# Mutating a minibinder against dTDP-4-dehydrorhamnose 3,5-epimerase

Target, a bacterial dTDP-4-dehydrorhamnose 3,5-epimerase: MNVIKTEIPEVLIFEPKVFGDERGFFMESFNQRLFEEATGRKVEFVQDNHSKSSKGVLRGLHFQRAPYAQGKLVRCVSGEVYDVAVDIRKNSKTFGRWVGITLSAENKKQLWIPEGFAHGFMTLTDNTEFLYKTTNYYHPESECSILWSDQYINIEWPNVENIILSQKDRNADSLKLLVENKII

Starting binder and first template: MSRTARRLREALEDFRAYLRVVLEVARDAKRQGSRRDGKHAGQLFELFWAEFVVDLREIADAARRGDDDADQ

Computed backbone of the complex, before any changes:
Amino acid sequence: MNVIKTEIPEVLIFEPKVFGDERGFFMESFNQRLFEEATGRKVEFVQDNHSKSSKGVLRGLHFQRAPYAQGKLVRCVSGEVYDVAVDIRKNSKTFGRWVGITLSAENKKQLWIPEGFAHGFMTLTDNTEFLYKTTNYYHPESECSILWSDQYINIEWPNVENIILSQKDRNADSLKLLVENKII
Amino acid sequence: MSRTARRLREALEDFRAYLRVVLEVARDAKRQGSRRDGKHAGQLFELFWAEFVVDLREIADAARRGDDDADQ
Repeated sequence: MNVIKTEIPEVLIFEPKVFGDERGFFMESFNQRLFEEATGRKVEFVQDNHSKSSKGVLRGLHFQRAPYAQGKLVRCVSGEVYDVAVDIRKNSKTFGRWVGITLSAENKKQLWIPEGFAHGFMTLTDNTEFLYKTTNYYHPESECSILWSDQYINIEWPNVENIILSQKDRNADSLKLLVENKII
Repeated sequence: MSRTARRLREALEDFRAYLRVVLEVARDAKRQGSRRDGKHAGQLFELFWAEFVVDLREIADAARRGDDDADQ
């Protein structure tokens, strides 16, 4: 497994070793010992999620408030996404900064998004299937959204003709408002 | 200490902590010659200043309503 640091040190890119021949490929898509060695922490993934979306669907930016915060290990198993992690730890030197990466079935890359980060992704292909492991259970009462197009964060999303958003994500609050209201 | 004084102290302590981070980012940006990181420090300051101003306004409004109790 290859581990690549991003501009935000706690956000890591994982590249599994892929073994292939004319029949197809095999990889360890997750190895807990190697993950804990790379991150320097113990991990307990308690929930796996799977979504399928058409092209141009944007989901995010999402987080759960403490004590229900989630770390996420994310990957794309069919198609392609642009995936984003945003630092929302208020005592962090990188608060409000973000990392974006293309994840695809072809590149098999994974992104580790620790607790204290908001997450979002935009699908770049039809029939895109996205899988991720979380370190805490879904808790709808603590789930919050930050506006995908927030001007402070200023994520450079890929250009797609029509961005498809849920009503909740379309109408999410700005980072500034969430900070002022003590949500963050 | 009065409720108003306690809330003001807490808001000041929080802002000081955030300002310390802002100043550290600014120092690192200057040392490294990073215009992007210098801009980031300014944006952090604006954000945390805005939160602090909201805190002060809410504390002042509560004090004006007489919410400061016998805690002194």

Every structure and effect on binding here is computed from a model of the interface, and none is measured.

## The middle of helix 2 and its surroundings

Is Y18K/R36H/L47A a gain, a loss or a wash?

Prediction: a large loss. In the template, Tyr18 on helix 1 hydrogen-bonds to target Lys90. On helix 2, Arg36 pairs with target Glu7, and Leu47 rests against target Phe95, Tyr152, Lys176 and Val179. Alanine offers far less nonpolar surface, but the mutant has no reliable placement, so no single mutation can be blamed.

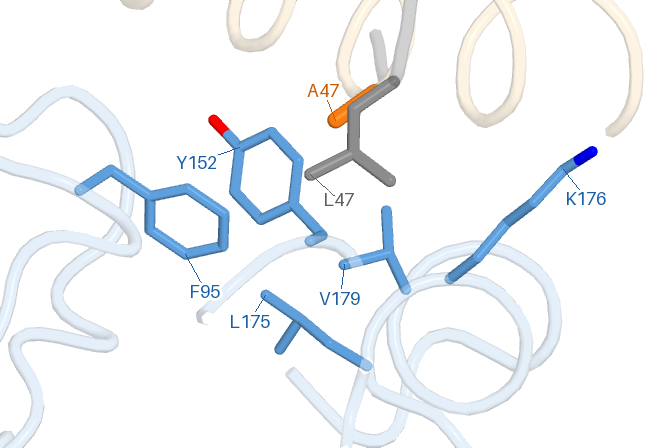
L47A near target Phe95, Tyr152 and Val179, with the old side chain gray, the new one orange and target residues blue. These views use one predicted model apiece and draw its polar contacts as dashes; a bond that most other predictions lack is treated as absent in the text.

What happens to binding with R36K/E51N/V54Q?

Prediction: binding falls sharply. The template's Glu51 forms salt bridges with target Lys90 and Lys182, while its Val54 leans on target Glu180. Neutral asparagine cannot supply that charge, which may help explain why the model finds no convincing complex.

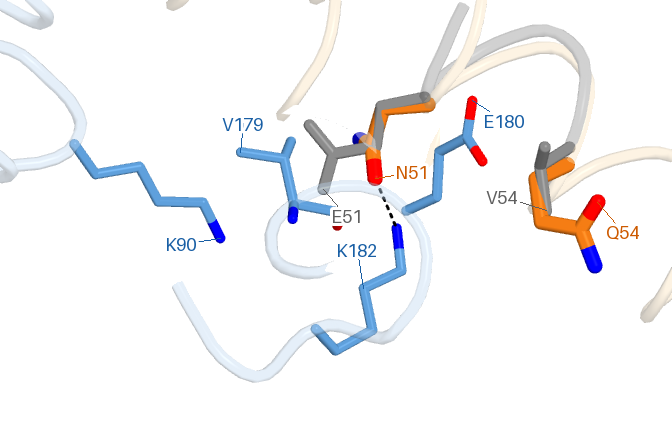
E51N/V54Q near target Lys90, Glu180 and Lys182.

How would you characterise V21Y/L47M/E51W?

Prediction: strongly unfavourable, with the binder's position uncertain. The template's Val21 sits against target Asn91 and Lys93. Tyrosine needs more room there, methionine is more flexible than Leu47, and tryptophan trades the charge of Glu51 for bulk. Any of these could contribute.

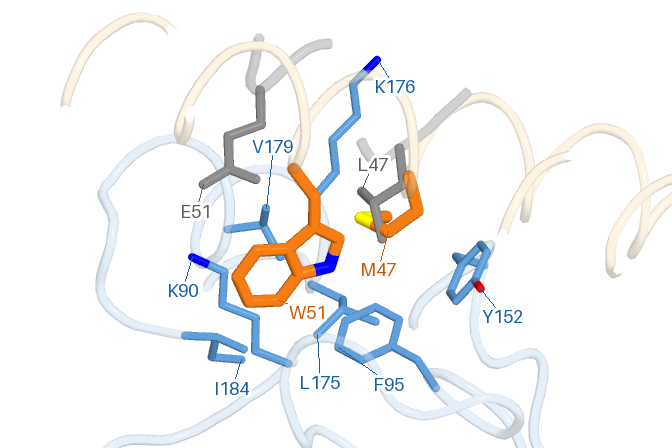
L47M/E51W near target Lys90, Phe95 and Val179.

Does F48K/A50Y/E51Y gain, lose or break even?

Prediction: it loses heavily, and no dependable arrangement emerges. Binder Phe48 normally meets target Phe95, a nonpolar contact poorly suited to lysine. Binder Ala50, which only grazes target Lys176 and Glu180, becomes much bulkier, and position 51 again loses its acid.

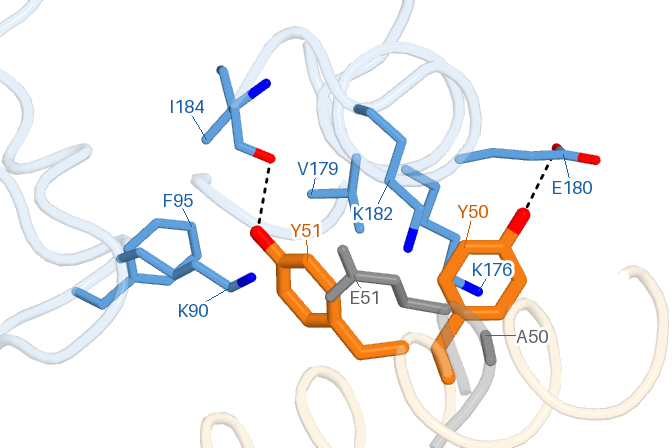
E51Y/A50Y near target Lys90, Lys176, Glu180 and Lys182.

Suppose we introduce L47F/E51R/D55E: how does binding respond?

Prediction: binding drops steeply. Binder Phe47 keeps the leucine's contacts and adds target Leu175. Arg51 hydrogen-bonds to the backbone of target Ile184 but gives up both salt bridges, and Glu55 loses the one Asp55 made with target Lys182. Binder Glu58 picks up that lysine, while Tyr18 loses its hydrogen bond to target Lys90. The disrupted charge pairing probably outweighs the new contacts.

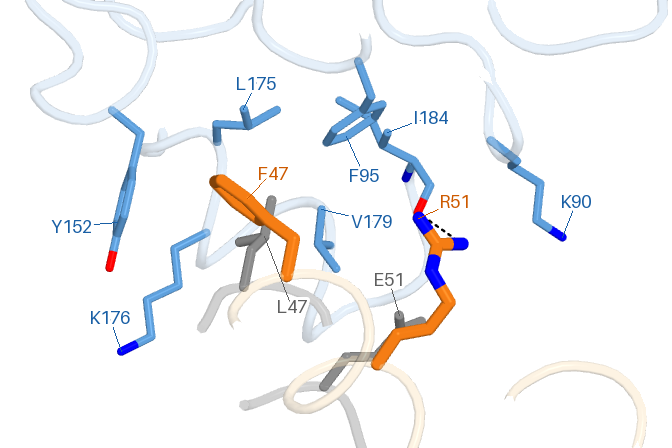
L47F/E51R near target Lys90, Phe95, Leu175 and Ile184.

## Around target Tyr152

What is the effect of Q43I?

Prediction: favourable, as binding improves. Both glutamine and isoleucine lie against target Tyr152, but the nonpolar isoleucine plausibly suits the aromatic ring better. Nearby, binder Glu46 gains a hydrogen bond to Tyr152 and Ala50 settles against target Glu180. Binder Leu47 lets go of target Phe95 and Val179, and Glu51 no longer packs against target Lys182, though their salt bridge remains. This mutant becomes the template.

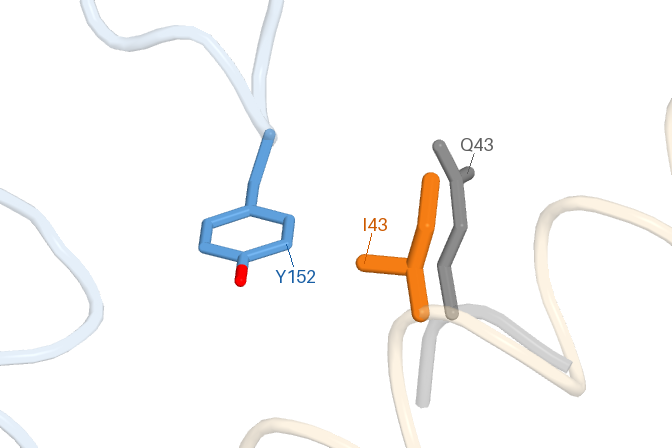
Q43I beside target Tyr152.

Gain, loss or wash for V21L/R36K/I43Y?

Prediction: a loss. Binder Leu21 adds contact with target Ser92, and Tyr43 still meets target Tyr152. However, Lys36 loses the salt bridge to target Glu7 while staying near the like charge of target Arg97. The binder's Glu46 hydrogen bond also disappears, as do contacts from His40 to target Thr94 and from Phe48 to target Lys90. Those losses may outweigh the added packing.

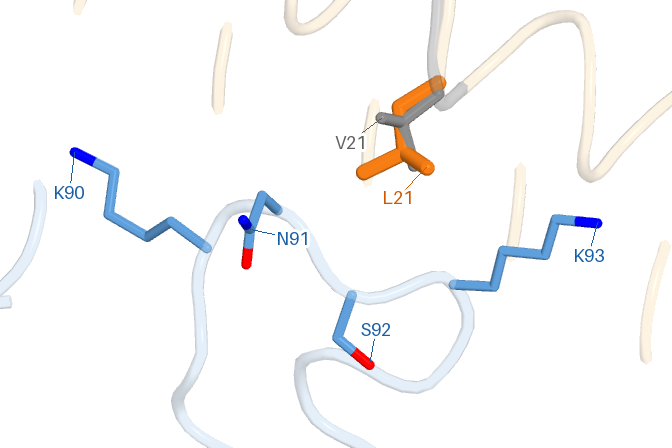
V21L beside target Asn91, Ser92 and Lys93.

Where does R36V/I43L/F48Y leave binding?

Prediction: about where it was, so the template stays. Binder Leu43 keeps the contact with target Tyr152, and Tyr48 retains the phenylalanine's packing while hydrogen-bonding to the backbone of target Lys90. Val36 gives up the salt bridge to target Glu7, but also removes a positive charge beside target Arg97. These changes may offset each other.

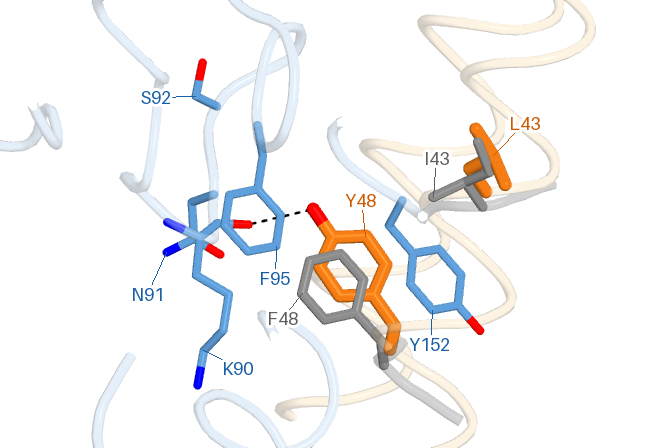
F48Y/I43L near target Lys90, Phe95 and Tyr152.

## Charged partners and the surface around target Phe95

How should we rate D28Y/E51D/D55E?

Prediction: very unfavourable, with no trustworthy docking. Tyrosine cannot replace the salt bridge from binder Asp28 to target Lys93. The other mutations keep their charge but shorten position 51 and lengthen position 55. Reach may matter around target Lys90 and Lys182, although the loss of Asp28 could also be responsible.

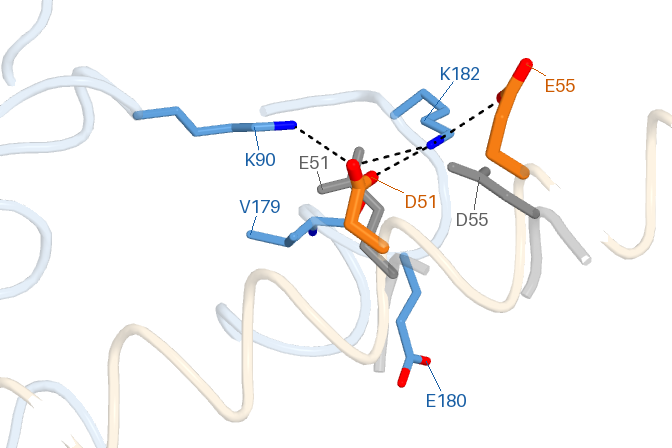
E51D/D55E near target Lys90 and Lys182.

Is E24K/D28N/R36Y a gain, a loss or neither?

Prediction: a large loss. The template's Glu24 and Asp28 both pair with target Lys93, whereas Lys24 and Asn28 make no lasting contact. Binder Tyr36 lies against target Arg97 instead of pairing with Glu7, and His40 leaves target Thr94. Removing both acids and bringing in a positive charge is a likely cause.

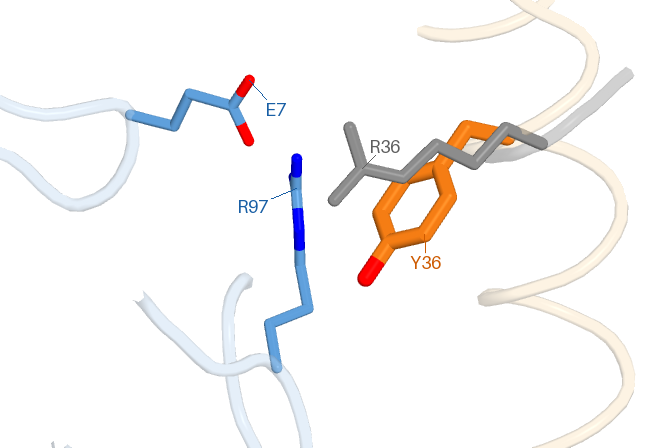
R36Y near target Glu7 and Arg97.

What does Y18L/V21E/H40E do to binding?

Prediction: binding decreases greatly, and the complex is poorly defined. The template's His40 fits against target Thr94 and hydrogen-bonds to Arg97 and the Phe95 backbone. Glutamate cannot normally donate a hydrogen bond, leucine lacks the hydroxyl of binder Tyr18, and position 21 acquires a charge. Their effects cannot be separated.

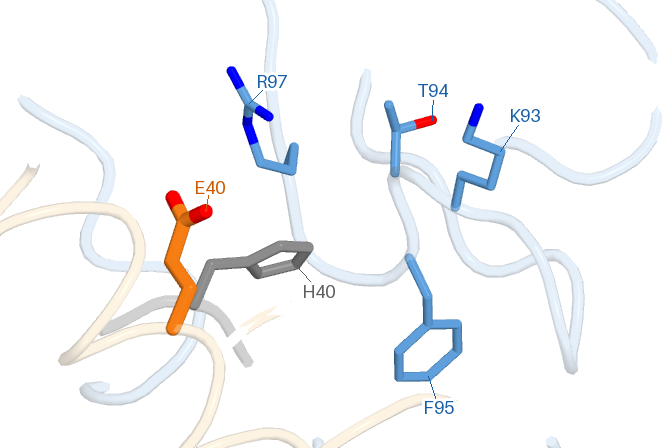
H40E near target Thr94, Phe95 and Arg97.

How would you describe the effect of E24R/L44F/F48Y?

Prediction: strongly unfavourable, without a credible binding mode. Arginine reverses a charge facing target Lys93, and phenylalanine may crowd the spot where binder Leu44 meets target Phe95. F48Y appeared earlier in a neutral mutant, so the other two are likelier suspects.

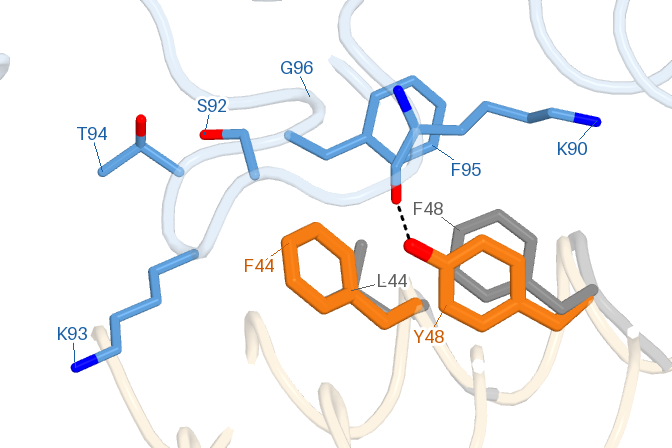
L44F/F48Y near target Lys90 and Phe95.

Does R36F/L47P/A50E come out ahead, behind or level?

Prediction: far behind, with no secure placement. Proline tends to break a helix, and here it replaces binder Leu47, which now contacts target Tyr152, Leu175 and Lys176. Glu50 could also repel target Glu180, while Phe36 cannot form a salt bridge to target Glu7.

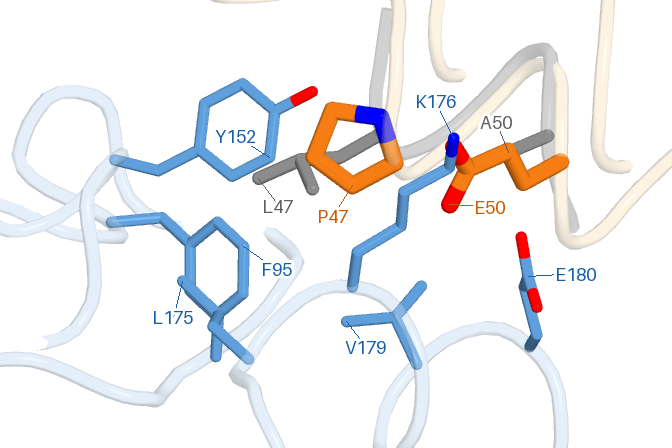
L47P/A50E laid onto the template's pose, near target Tyr152, Leu175, Lys176 and Glu180.

## The loop at target Lys90 and the region around Glu180

If we introduce V21Q/V54S/E58R, what happens to binding?

Prediction: binding increases. Where valine only packed, binder Gln21 hydrogen-bonds to the backbone of target Lys90 and Ser92. Ser54 keeps the contact with target Glu180 and adds a hydrogen bond to its backbone. Arg58 bonds to that backbone too, whereas Glu58 had no steady partner, and it rests against target Lys182 despite their like charges. Binder Glu51 also regains its packing on that lysine.

Satisfying exposed backbone groups probably helps, though no one mutation can take the credit. This mutant is the new template.

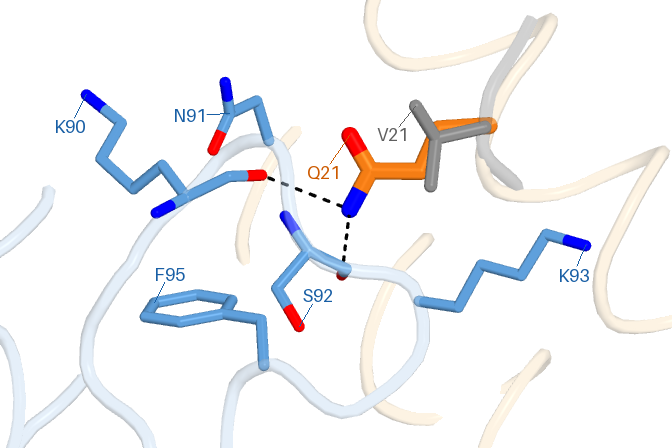
V21Q beside target Lys90, Asn91 and Ser92.

How does E46A/E51Q/R58E affect the interaction?

Prediction: unfavourably, as binding suffers. Binder Ala46 still touches target Tyr152 but cannot hydrogen-bond to it. Gln51 keeps its packing yet trades two salt bridges for a hydrogen bond to target Lys90, and Glu58 loses the arginine's contacts. Shape alone seems not to replace these polar interactions.

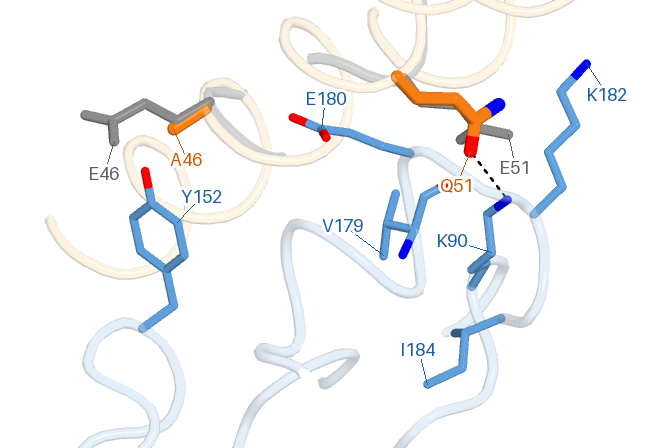
E51Q/E46A near target Lys90, Tyr152 and Lys182.

Is E24Q a gain, a loss or a wash?

Prediction: a wash, and the template is kept. Binder Gln24 only brushes target Lys93, where glutamate packed and formed a salt bridge. That pairing appears dispensable on its own, perhaps because binder Asp28 remains available to the same lysine.

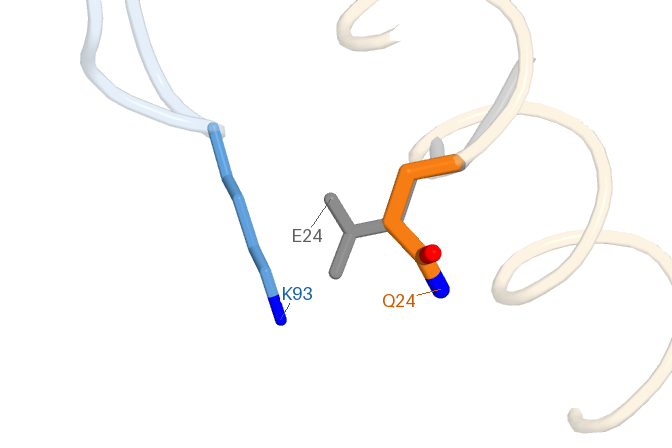
E24Q beside target Lys93.

## What the target asks of a binder

The best design carries V21Q/Q43I/V54S/E58R. It is predicted to bind far better than the start, with a confidently modelled interface.

Its sequence is: MSRTARRLREALEDFRAYLRQVLEVARDAKRQGSRRDGKHAGILFELFWAEFVSDLRRIADAARRGDDDADQ

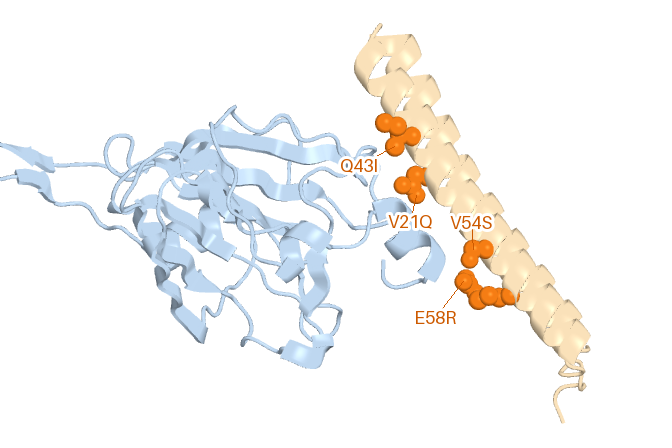
The whole final complex, with the target pale blue, the binder pale orange and side chains that differ from the start as orange spheres.

The predictions favour a nonpolar centre on helix 2: Ile43 and Leu47 against target Tyr152, and Leu44 and Phe48 against target Phe95. Q43I is the only improvement traced to a single mutation.

Around that centre, they favour acids facing the target's lysines: Glu51 for Lys90 and Lys182, Asp55 for Lys182, and Asp28 for Lys93, where Glu24 can turn neutral at little cost. Binder Tyr18 and Glu46 hydrogen-bond to target Lys90 and Tyr152, while donors at His40, Gln21, Ser54 and Arg58 reach the target's backbone. Position 36 appears to have some freedom.

The predictions argue against positive charge at binder position 24 or 48, proline within helix 2, extra bulk at 44 or 50, and replacing Glu51, since every mutant that changed it fared worse. Each of these warnings comes from combined mutations, so each remains an inference.